The starting design is a nanobody set against a CHRD domain-containing protein from an unclassified Novosphingobium.

Target: MRKIIPTLAAAAFVLIAPHAQAKPVTLTAALTGPAETGGGDADGTGGFKAEADDETGDFCFTLWAENTTKPTMAHVHEGAAGADGKPVATLEVTGKDSDSCIAMEPELVKKIIAAPQDYYVNVHTVDFPKGAVRGQLEVK

Starting binder: QVQLQESGGGLVQAGGSLRLSCAASGSSIRLYDMTWYRQAPGKQREWVATMFPNGFAEYASSVEGRFTLSRDNAKNTVYLQMNSLKPEDTAVYYCNLLKRTREYWGQGTQVTVSS

Folding the sequences together gives this model.
């Protein structure tokens, strides 16, 4: 009787430990035409929701506008309610059912999370090139 | 690599005018937000005005009605026309390009408004 010795092939499994991640912070804004300082789309509305990671700078969001003409561009701006300020990020207008992700500097995300009321999202349209709808950020 | 070069600063009397230029290379200005900032000694950098890709501009309230942004896409240059200058407009003026979330800065040009 010949003994068959099975050869055990040792598969080296590289164990990838899960990265310790900071929990993302939820940022929201309700966008309206009257919130635009120079006058916006009076019937325009919109919404913004983001998941922001202040350690990595990951910023994933949904942005939409309703009762407006076609969006042409959108931004996050630095500025308190009733004031205009610098754009700090360019956003895609995704629609309600889609999202988009961008990489921000982690320090910028930290500033936004620390004082969300000093930042706003707006959407520009053909009819309102300086801005159709705007909303200040809130941490949820 | 995006590079920005400001020019046109100098000494001017109150009520006078200056035109600043920001020439860009390494990126097309028509595609991005172009912003002017200023910084007076001992103060934080202050937003002045932004020109959007659509050709429209927004201004800080302290300069609205006195300052005007324009651009020449063929020369890849943004201009800041500063009229009715006041001593409080004295600062180093910086040009900025925002590419998604990345900012590019020029070296600055000094504007001094004497009373």
């Amino acid at each position: 009787m010949r003994k068959i010795i099975p050869t055990l092939a040792a598969a080296a499994f590289v164990l990838i430990a899960p990265h310790a991640q900071a929990k993302p912070v939820t940022l929201t804004a309700a966008l309206t035409g009257p919130a635009e300082t120079g006058g916006g789309d009076a019937d325009g509305t919109g919404g913004f929701k983001a998941e922001a990671d202040d350690e990595t700078g990951d910023f994933c969001f949904t942005l939409w506008a309703e009762n407006t003409t076609k969006p042409t561009m959108a931004h996050v701006h630095e500025g308190a309610a009733g004031a205009d300020g610098k754009p700090v990020a360019t956003l895609e207008v995704t629609g309600k059912d889609s999202d988009s992700c961008i990489a921000m500097e982690p320090e910028l995300v930290k500033k936004i999370i620390a004082a969300p009321q000093d930042y706003y999202v707006n959407v520009h349209t053909v009819d309102f090139p300086k801005g159709a709808v705007r909303g200040q950020l809130e941490v949820k | 690599q995006v590079q920005l070069q400001e020019s046109g600063g100098g000494l001017v009397q109150a009520g006078g005018s200056l035109r600043l230029s920001c020439a860009a290379s390494g990126s097309s200005i028509r595609l991005y937000d172009m912003t002017w900032y200023r910084q007076a000694p001992g103060k934080q950098r202050e937003w002045v005005a932004t020109m959007f890709p659509n050709g429209f501009a927004e201004y800080a309230s302290s300069v609205e009605g006195r300052f005007t942004l324009s651009r020449d896409n063929a020369k890849n240059t943004v201009y800041l026309q500063m009229n009715s200058l006041k001593p409080e407009d004295t600062a180093v003026y910086y040009c900025n390009l925002l590419k998604r979330t990345r900012e590019y800065w020029g070296q600055g040009t000094q504007v001094t408004v004497s009373s």

Numbering is sequential along each chain, not by an antibody scheme. The binder's CDR2 lies over target Met73, His75, His77, His124 and the loop at Pro129. Its CDR3 runs beside strand residues Val88 to Thr90, while framework Tyr37 and Trp47 meet the loop around Lys86. Every structure and change in binding here is computed, not measured in a laboratory. Substitutions are always in the binder, and each candidate builds on the working design, the best so far.

## Candidate 1

Binder Phe52 rests against target Met73, His75, His77 and His124; Arg100 hydrogen-bonds to target Thr90, backbone to backbone. Do p.Phe52Gln and p.Arg100Asn damage binding?

Prediction: They do; binding suffers. No reliable pose emerges. Losing the aromatic ring may matter, though either substitution could be responsible.

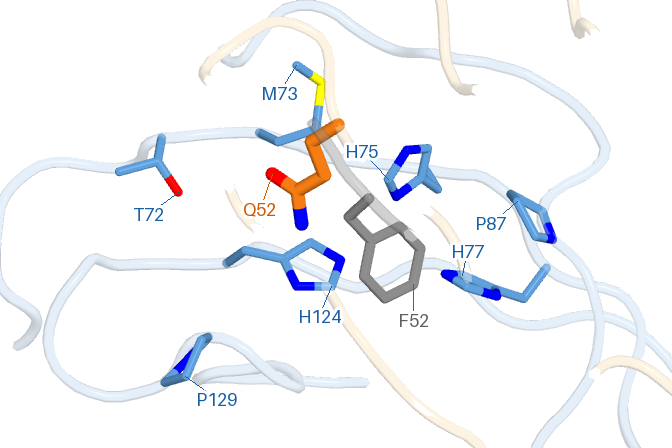
p.Phe52Gln near target Met73, His75, His77 and His124, with the old side chain gray, the new orange and the target blue. Only one of the repeated predictions is pictured each time, with dashes for its possible hydrogen bonds; the text follows the consensus of the predictions, so the two can differ.

## Candidate 2

Binder Asn54 touches target Met73 and hydrogen-bonds to the Pro129 backbone; Arg102 has no lasting partner. Do p.Asn54Asp and p.Arg102Lys improve affinity?

Prediction: No, affinity is poorer. The placement is uncertain. Aspartate lacks asparagine's hydrogen-bond donor, a possible cause.

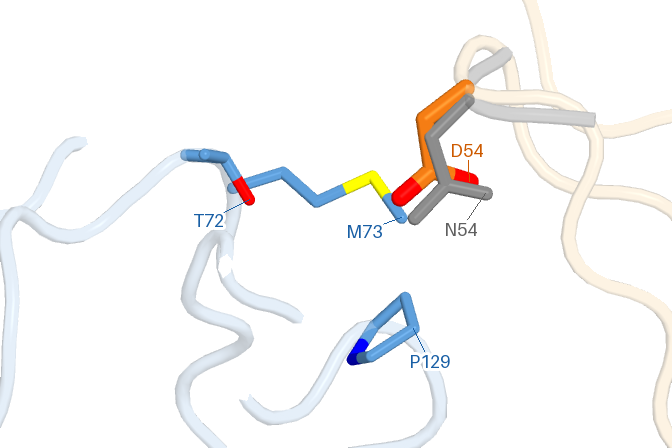
p.Asn54Asp, overlaid on the earlier pose, near target Met73 and Pro129.

## Candidate 3

Binder Pro53 grazes target Met73, and Glu58 sits near the similarly charged target Asp84. How would binding shift with p.Pro53Val and p.Glu58Gly?

Prediction: It would probably not shift. Val53 still grazes Met73, Gly58 makes no steady contact, and binder Thr101 gains target Ile102. Removing the like charge brings no evident benefit, and the working design stands.

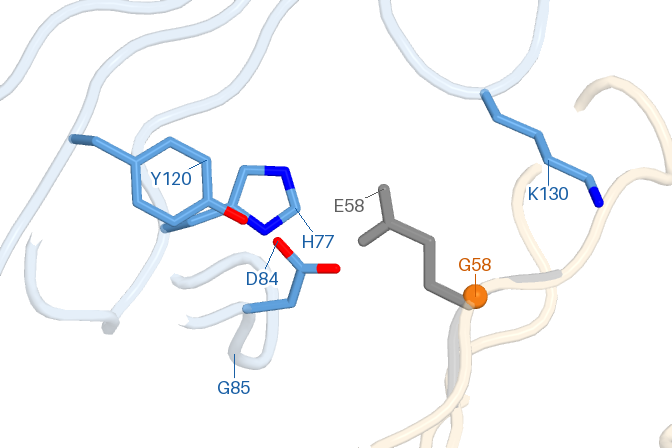
p.Glu58Gly near target His77, Asp84 and Lys130.

## Candidate 4

Binder Asp33 hydrogen-bonds to target His75 and touches Pro87; Asn54 holds target Met73 and Pro129. Do p.Asp33Asn and p.Asn54Arg harm binding?

Prediction: They do; binding declines. The complex is not modelled convincingly. Neutralizing Asp33 may weaken its bond, or arginine may be too long for position 54.

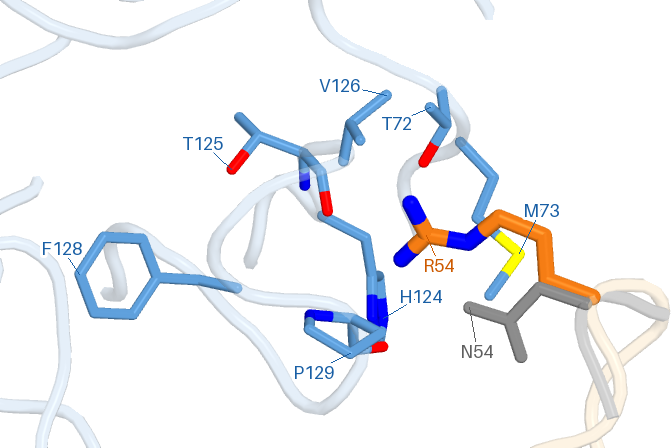
p.Asn54Arg, overlaid on the earlier pose, near target Met73, His124 and Pro129.

## Candidate 5

Binder Phe52 covers the target's histidine cluster, and Glu58 neighbours target Asp84. Do p.Phe52Asp and p.Glu58Ile raise affinity?

Prediction: No, affinity falls. No dependable pose is found. Burying a carboxylate in place of a ring is plausibly costly.

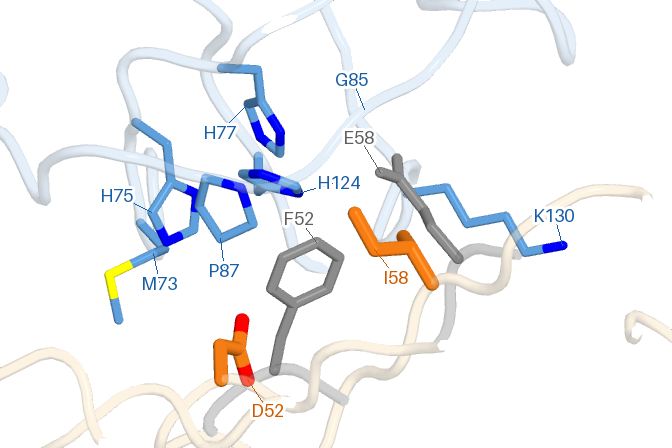
p.Phe52Asp and p.Glu58Ile near target Met73, His75, His77 and His124.

## Candidate 6

Binder Glu58 lies by target Asp84, and Arg100 pairs with the backbone of target Thr90. How would binding respond to p.Glu58Ser and p.Arg100Gly?

Prediction: It would probably stay level. Ser58 brushes Asp84, while Gly100 loses the hydrogen bond and only skims Val88 to Thr90. Neither original side chain seems essential here, but the pair is not adopted.

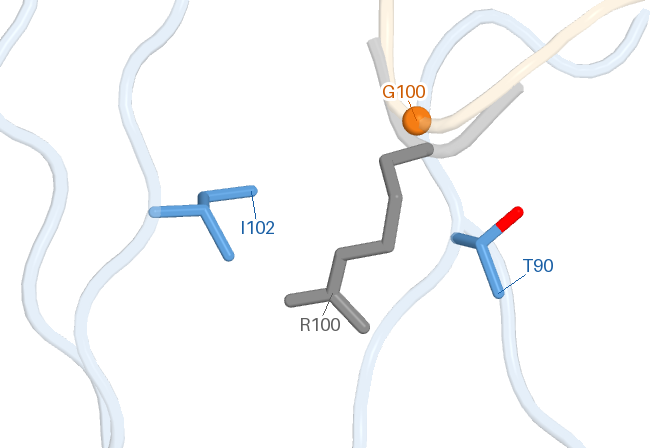
p.Arg100Gly near target Thr90 and Ile102.

## Candidate 7

Binder Glu58 and Arg100 still face target Asp84 and Thr90. Do p.Glu58Asp and p.Arg100Gln impair binding?

Prediction: They don't; binding improves. Asp58 remains near Asp84. Gln100 keeps the backbone bond and also leans on target Ile102, which may explain the gain. Both enter the working design.

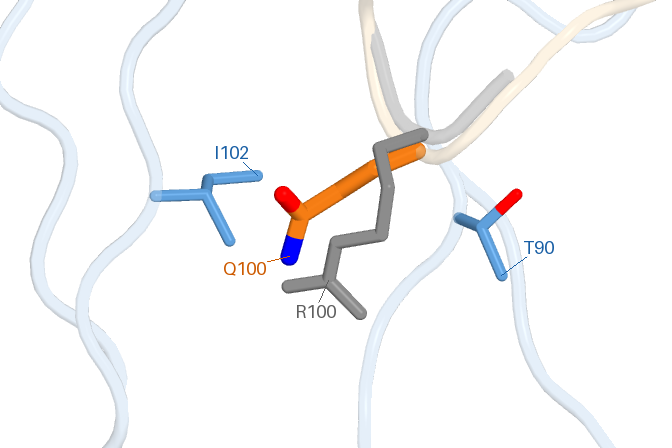
p.Arg100Gln near target Thr90 and Ile102.

## Candidate 8

Binder Gln100 engages target Thr90 and Ile102; Glu103 has no regular contact. Do p.Gln100Gly and p.Glu103Ser give better affinity?

Prediction: No, affinity is much poorer. The pose becomes unreliable. Glycine cannot pack against Ile102, but it was tolerated in candidate 6, so Ser103 or the changed background may contribute.

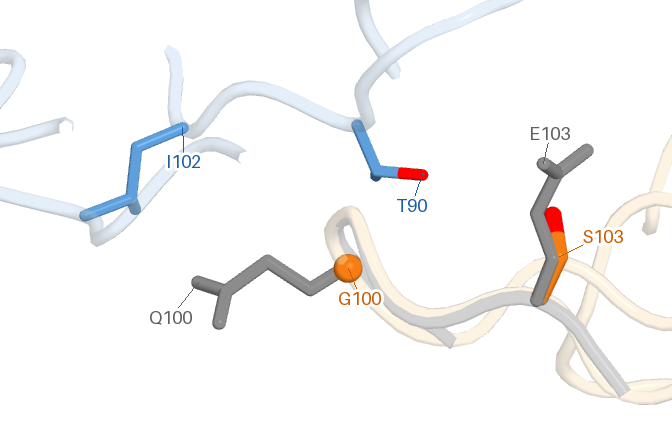
p.Gln100Gly and p.Glu103Ser, with target Thr90 and Ile102.

## Candidate 9

Binder Phe56 lies on target Pro129 and Lys130, and Leu98 on target Pro87, Val88 and Ala89. How would p.Phe56His and p.Leu98Met affect binding?

Prediction: It would likely weaken. No clear placement results. Flexible methionine may fit this nonpolar patch less snugly, though His56 could also contribute.

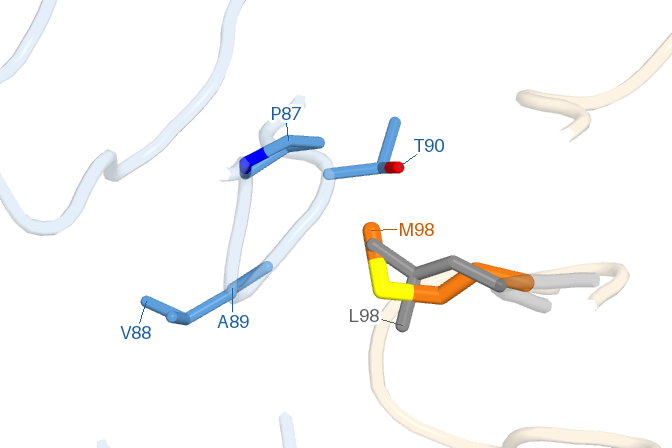
p.Leu98Met near target Pro87, Val88 and Ala89.

## Candidate 10

Binder Leu98 covers that same patch; Thr101 touches target Ala89 and Met104 and hydrogen-bonds to the Ala103 backbone. Do p.Leu98Val and p.Thr101Ser damage binding?

Prediction: They do; binding suffers badly. The model cannot place the binder with confidence. Each side chain loses a carbon, probably loosening the packing.

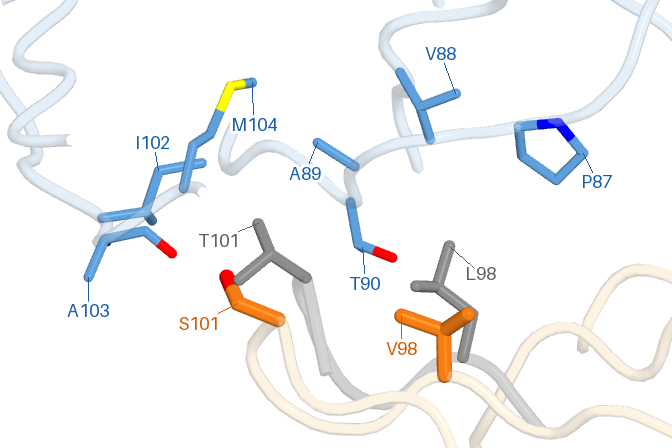
p.Leu98Val and p.Thr101Ser, overlaid on the earlier pose, near target Pro87, Ala89 and Met104.

## Candidate 11

Binder Asn54 and Thr101 hydrogen-bond to the target backbone at Pro129 and Ala103, respectively. Do p.Asn54Ile and p.Thr101Phe increase affinity?

Prediction: No, affinity drops sharply. No trustworthy pose appears. Neither new side chain can hydrogen-bond, and phenylalanine may crowd its site.

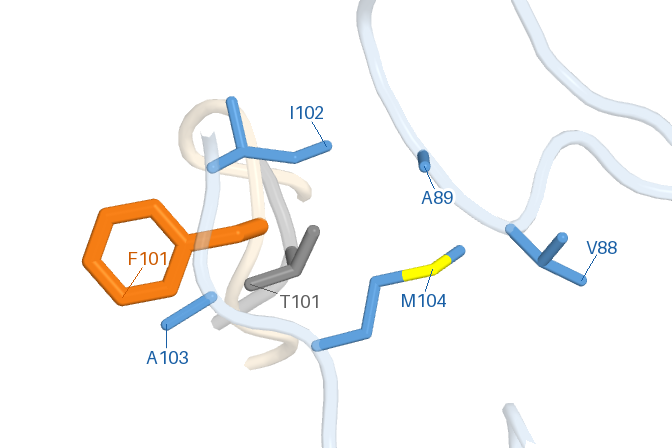
p.Thr101Phe near target Ala89, Ala103 and Met104.

## Candidate 12

Binder Arg30, in CDR1, has no steady partner; Phe56 touches target Pro129 and Lys130. How would binding shift with p.Arg30Ser and p.Phe56Gly?

Prediction: It would probably strengthen greatly. Ser30 stays free and Gly56 just brushes Pro129. Binder Asn54 now packs against Pro129, although Leu98 leaves target Ala89. Removing the ring may let CDR2 settle, but Ser30's share is unknown. Both carry forward.

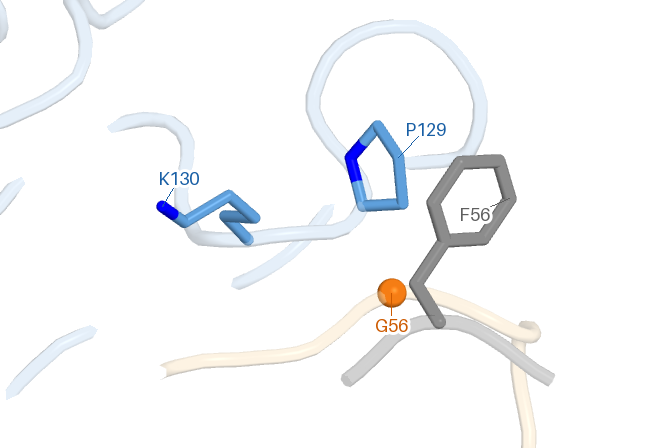
p.Phe56Gly near target Pro129 and Lys130.

## Candidate 13

Binder Asn54 sits against target Met73 and Pro129, and Leu98 against target Pro87 and Val88. Do p.Asn54Leu and p.Leu98Thr hurt binding?

Prediction: They do, severely. The binder adopts another pose, with Leu54 disengaged and Thr98 hydrogen-bonded to target Lys86. Swapping polar and nonpolar character at these sites probably undermines the original fit.

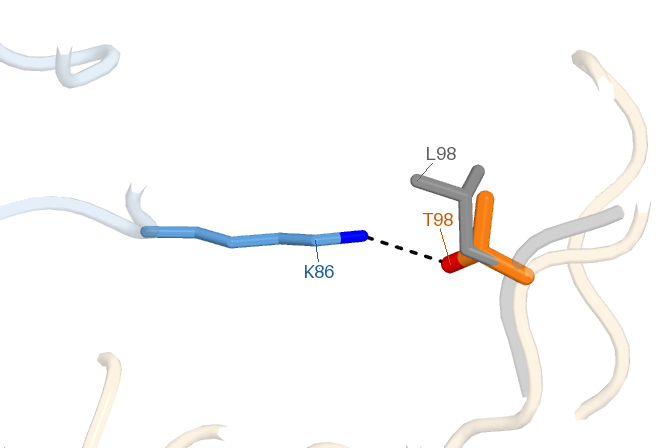
p.Leu98Thr near target Lys86, with the old binder overlaid on the new pose.

## Candidate 14

Binder Phe52 contacts target His75, His77 and His124; Tyr59 grazes target Asp84. Do p.Phe52Asn and p.Tyr59His improve affinity?

Prediction: No, affinity is far poorer. His59 still grazes Asp84. Asn52 touches Met73 and hydrogen-bonds to His124 and the Pro129 backbone, while binder Asn54 trades its Pro129 bond for target Thr72. These bonds apparently cannot replace the ring's packing.

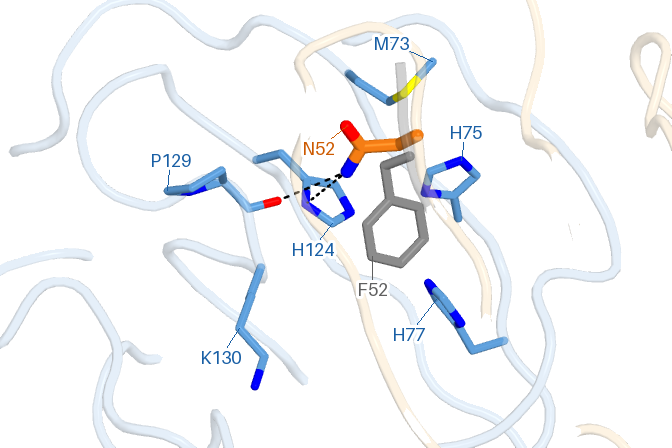
p.Phe52Asn near target Met73, His75, His77, His124 and Pro129.

## Candidate 15

Binder Lys99 and Arg102, in CDR3, make no lasting target contact. What would p.Lys99Ala and p.Arg102Val do to binding?

Prediction: It would probably strengthen. Neither replacement gains a steady partner, so contacts do not explain the result. Both join the working design.

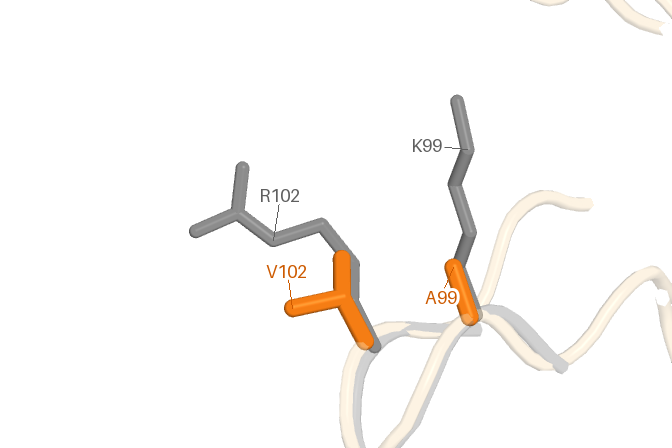
p.Lys99Ala and p.Arg102Val, with no target residue close enough to draw.

## Candidate 16

Binder Phe52 spans target Met73 and the histidines; Asp58 touches target Asp84. Do p.Phe52Leu and p.Asp58Asn compromise binding?

Prediction: They do, heavily. Leu52 retains only His124, and Asn58 drifts toward His77, His124 and Lys130. Binder Asn54 loses target Met73, and Thr101 loses Ala89. Position 52 seems to need a broad ring, beyond mere hydrophobicity.

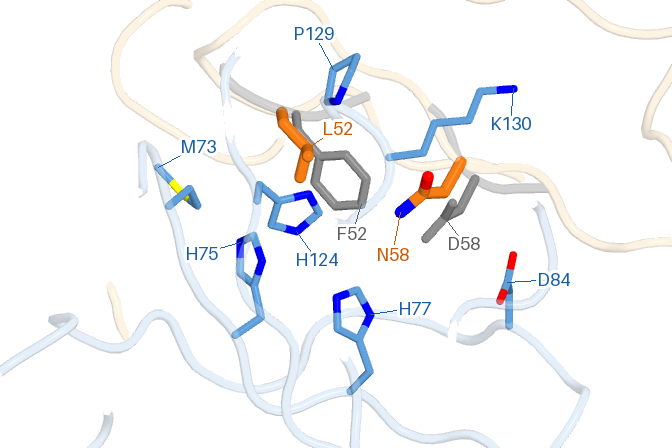
p.Phe52Leu and p.Asp58Asn near target His75, His77, Asp84 and His124.

## Candidate 17

Binder Pro53 and Asn54 both touch target Met73, and Asn54 also packs and hydrogen-bonds at Pro129. Do p.Pro53Gln and p.Asn54Thr give higher affinity?

Prediction: No, affinity is much lower. Both replacements keep Met73, but the Pro129 contacts vanish, perhaps because threonine is too short.

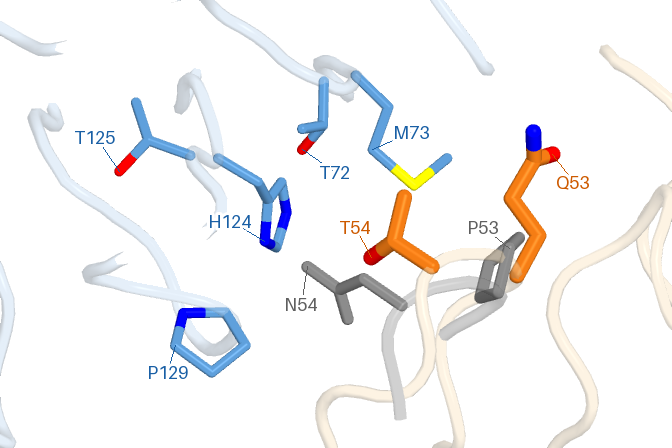
p.Pro53Gln and p.Asn54Thr near target Met73 and Pro129.

## Candidate 18

Binder Gly56 skims target Pro129, and Tyr59 skims target Asp84. How would binding shift with p.Gly56Asp and p.Tyr59His?

Prediction: It would likely weaken greatly. Neither replacement holds a contact. Binder Asp33 loses its packing on target His75 and Pro87, and Phe52 loses His77. CDR2 may need glycine's flexibility, although His59 also appears in candidate 14 and could be responsible.

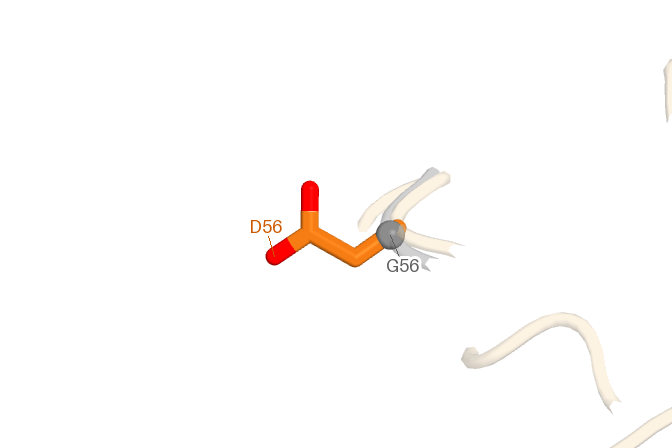
p.Gly56Asp, with the old binder overlaid on the new pose and no target residue close enough to draw.

## What the target asks of a binder

The best design is candidate 15, carrying p.Arg30Ser, p.Phe56Gly, p.Glu58Asp, p.Lys99Ala, p.Arg100Gln and p.Arg102Val. It is predicted to bind far better than the start, with a confidently modelled interface.

Final binder: QVQLQESGGGLVQAGGSLRLSCAASGSSISLYDMTWYRQAPGKQREWVATMFPNGGADYASSVEGRFTLSRDNAKNTVYLQMNSLKPEDTAVYYCNLLAQTVEYWGQGTQVTVSS

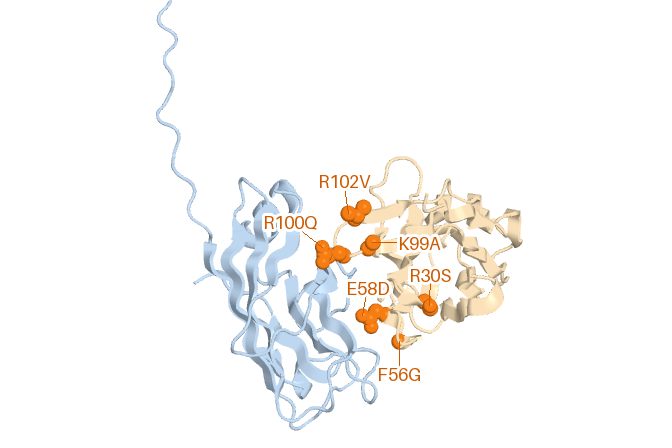
The final complex, target pale blue and binder pale orange, with side chains that differ from the start as orange spheres.

Because substitutions come in pairs, single-position preferences remain inferences. In CDR2, the predictions favor aromatic Phe52 over the target's histidines, Asn54's amide at the Pro129 backbone, and glycine at 56. Position 58 tolerates several small residues, even an acid beside target Asp84.

In CDR3, they favor nonpolar Leu98 on target Pro87 and Val88, Gln100 at Thr90 and Ile102, and compact, polar Thr101 at Ala103 and Met104. Binder Asp33 at target His75 is worth keeping; Tyr37, Trp47 and Thr50 also meet the target but go untested.

The predictions favor small, uncharged residues at the non-contacting positions 30, 99 and 102. They argue against removing the ring at 52, replacing Asn54, or reshaping the side chains at 98 and 101.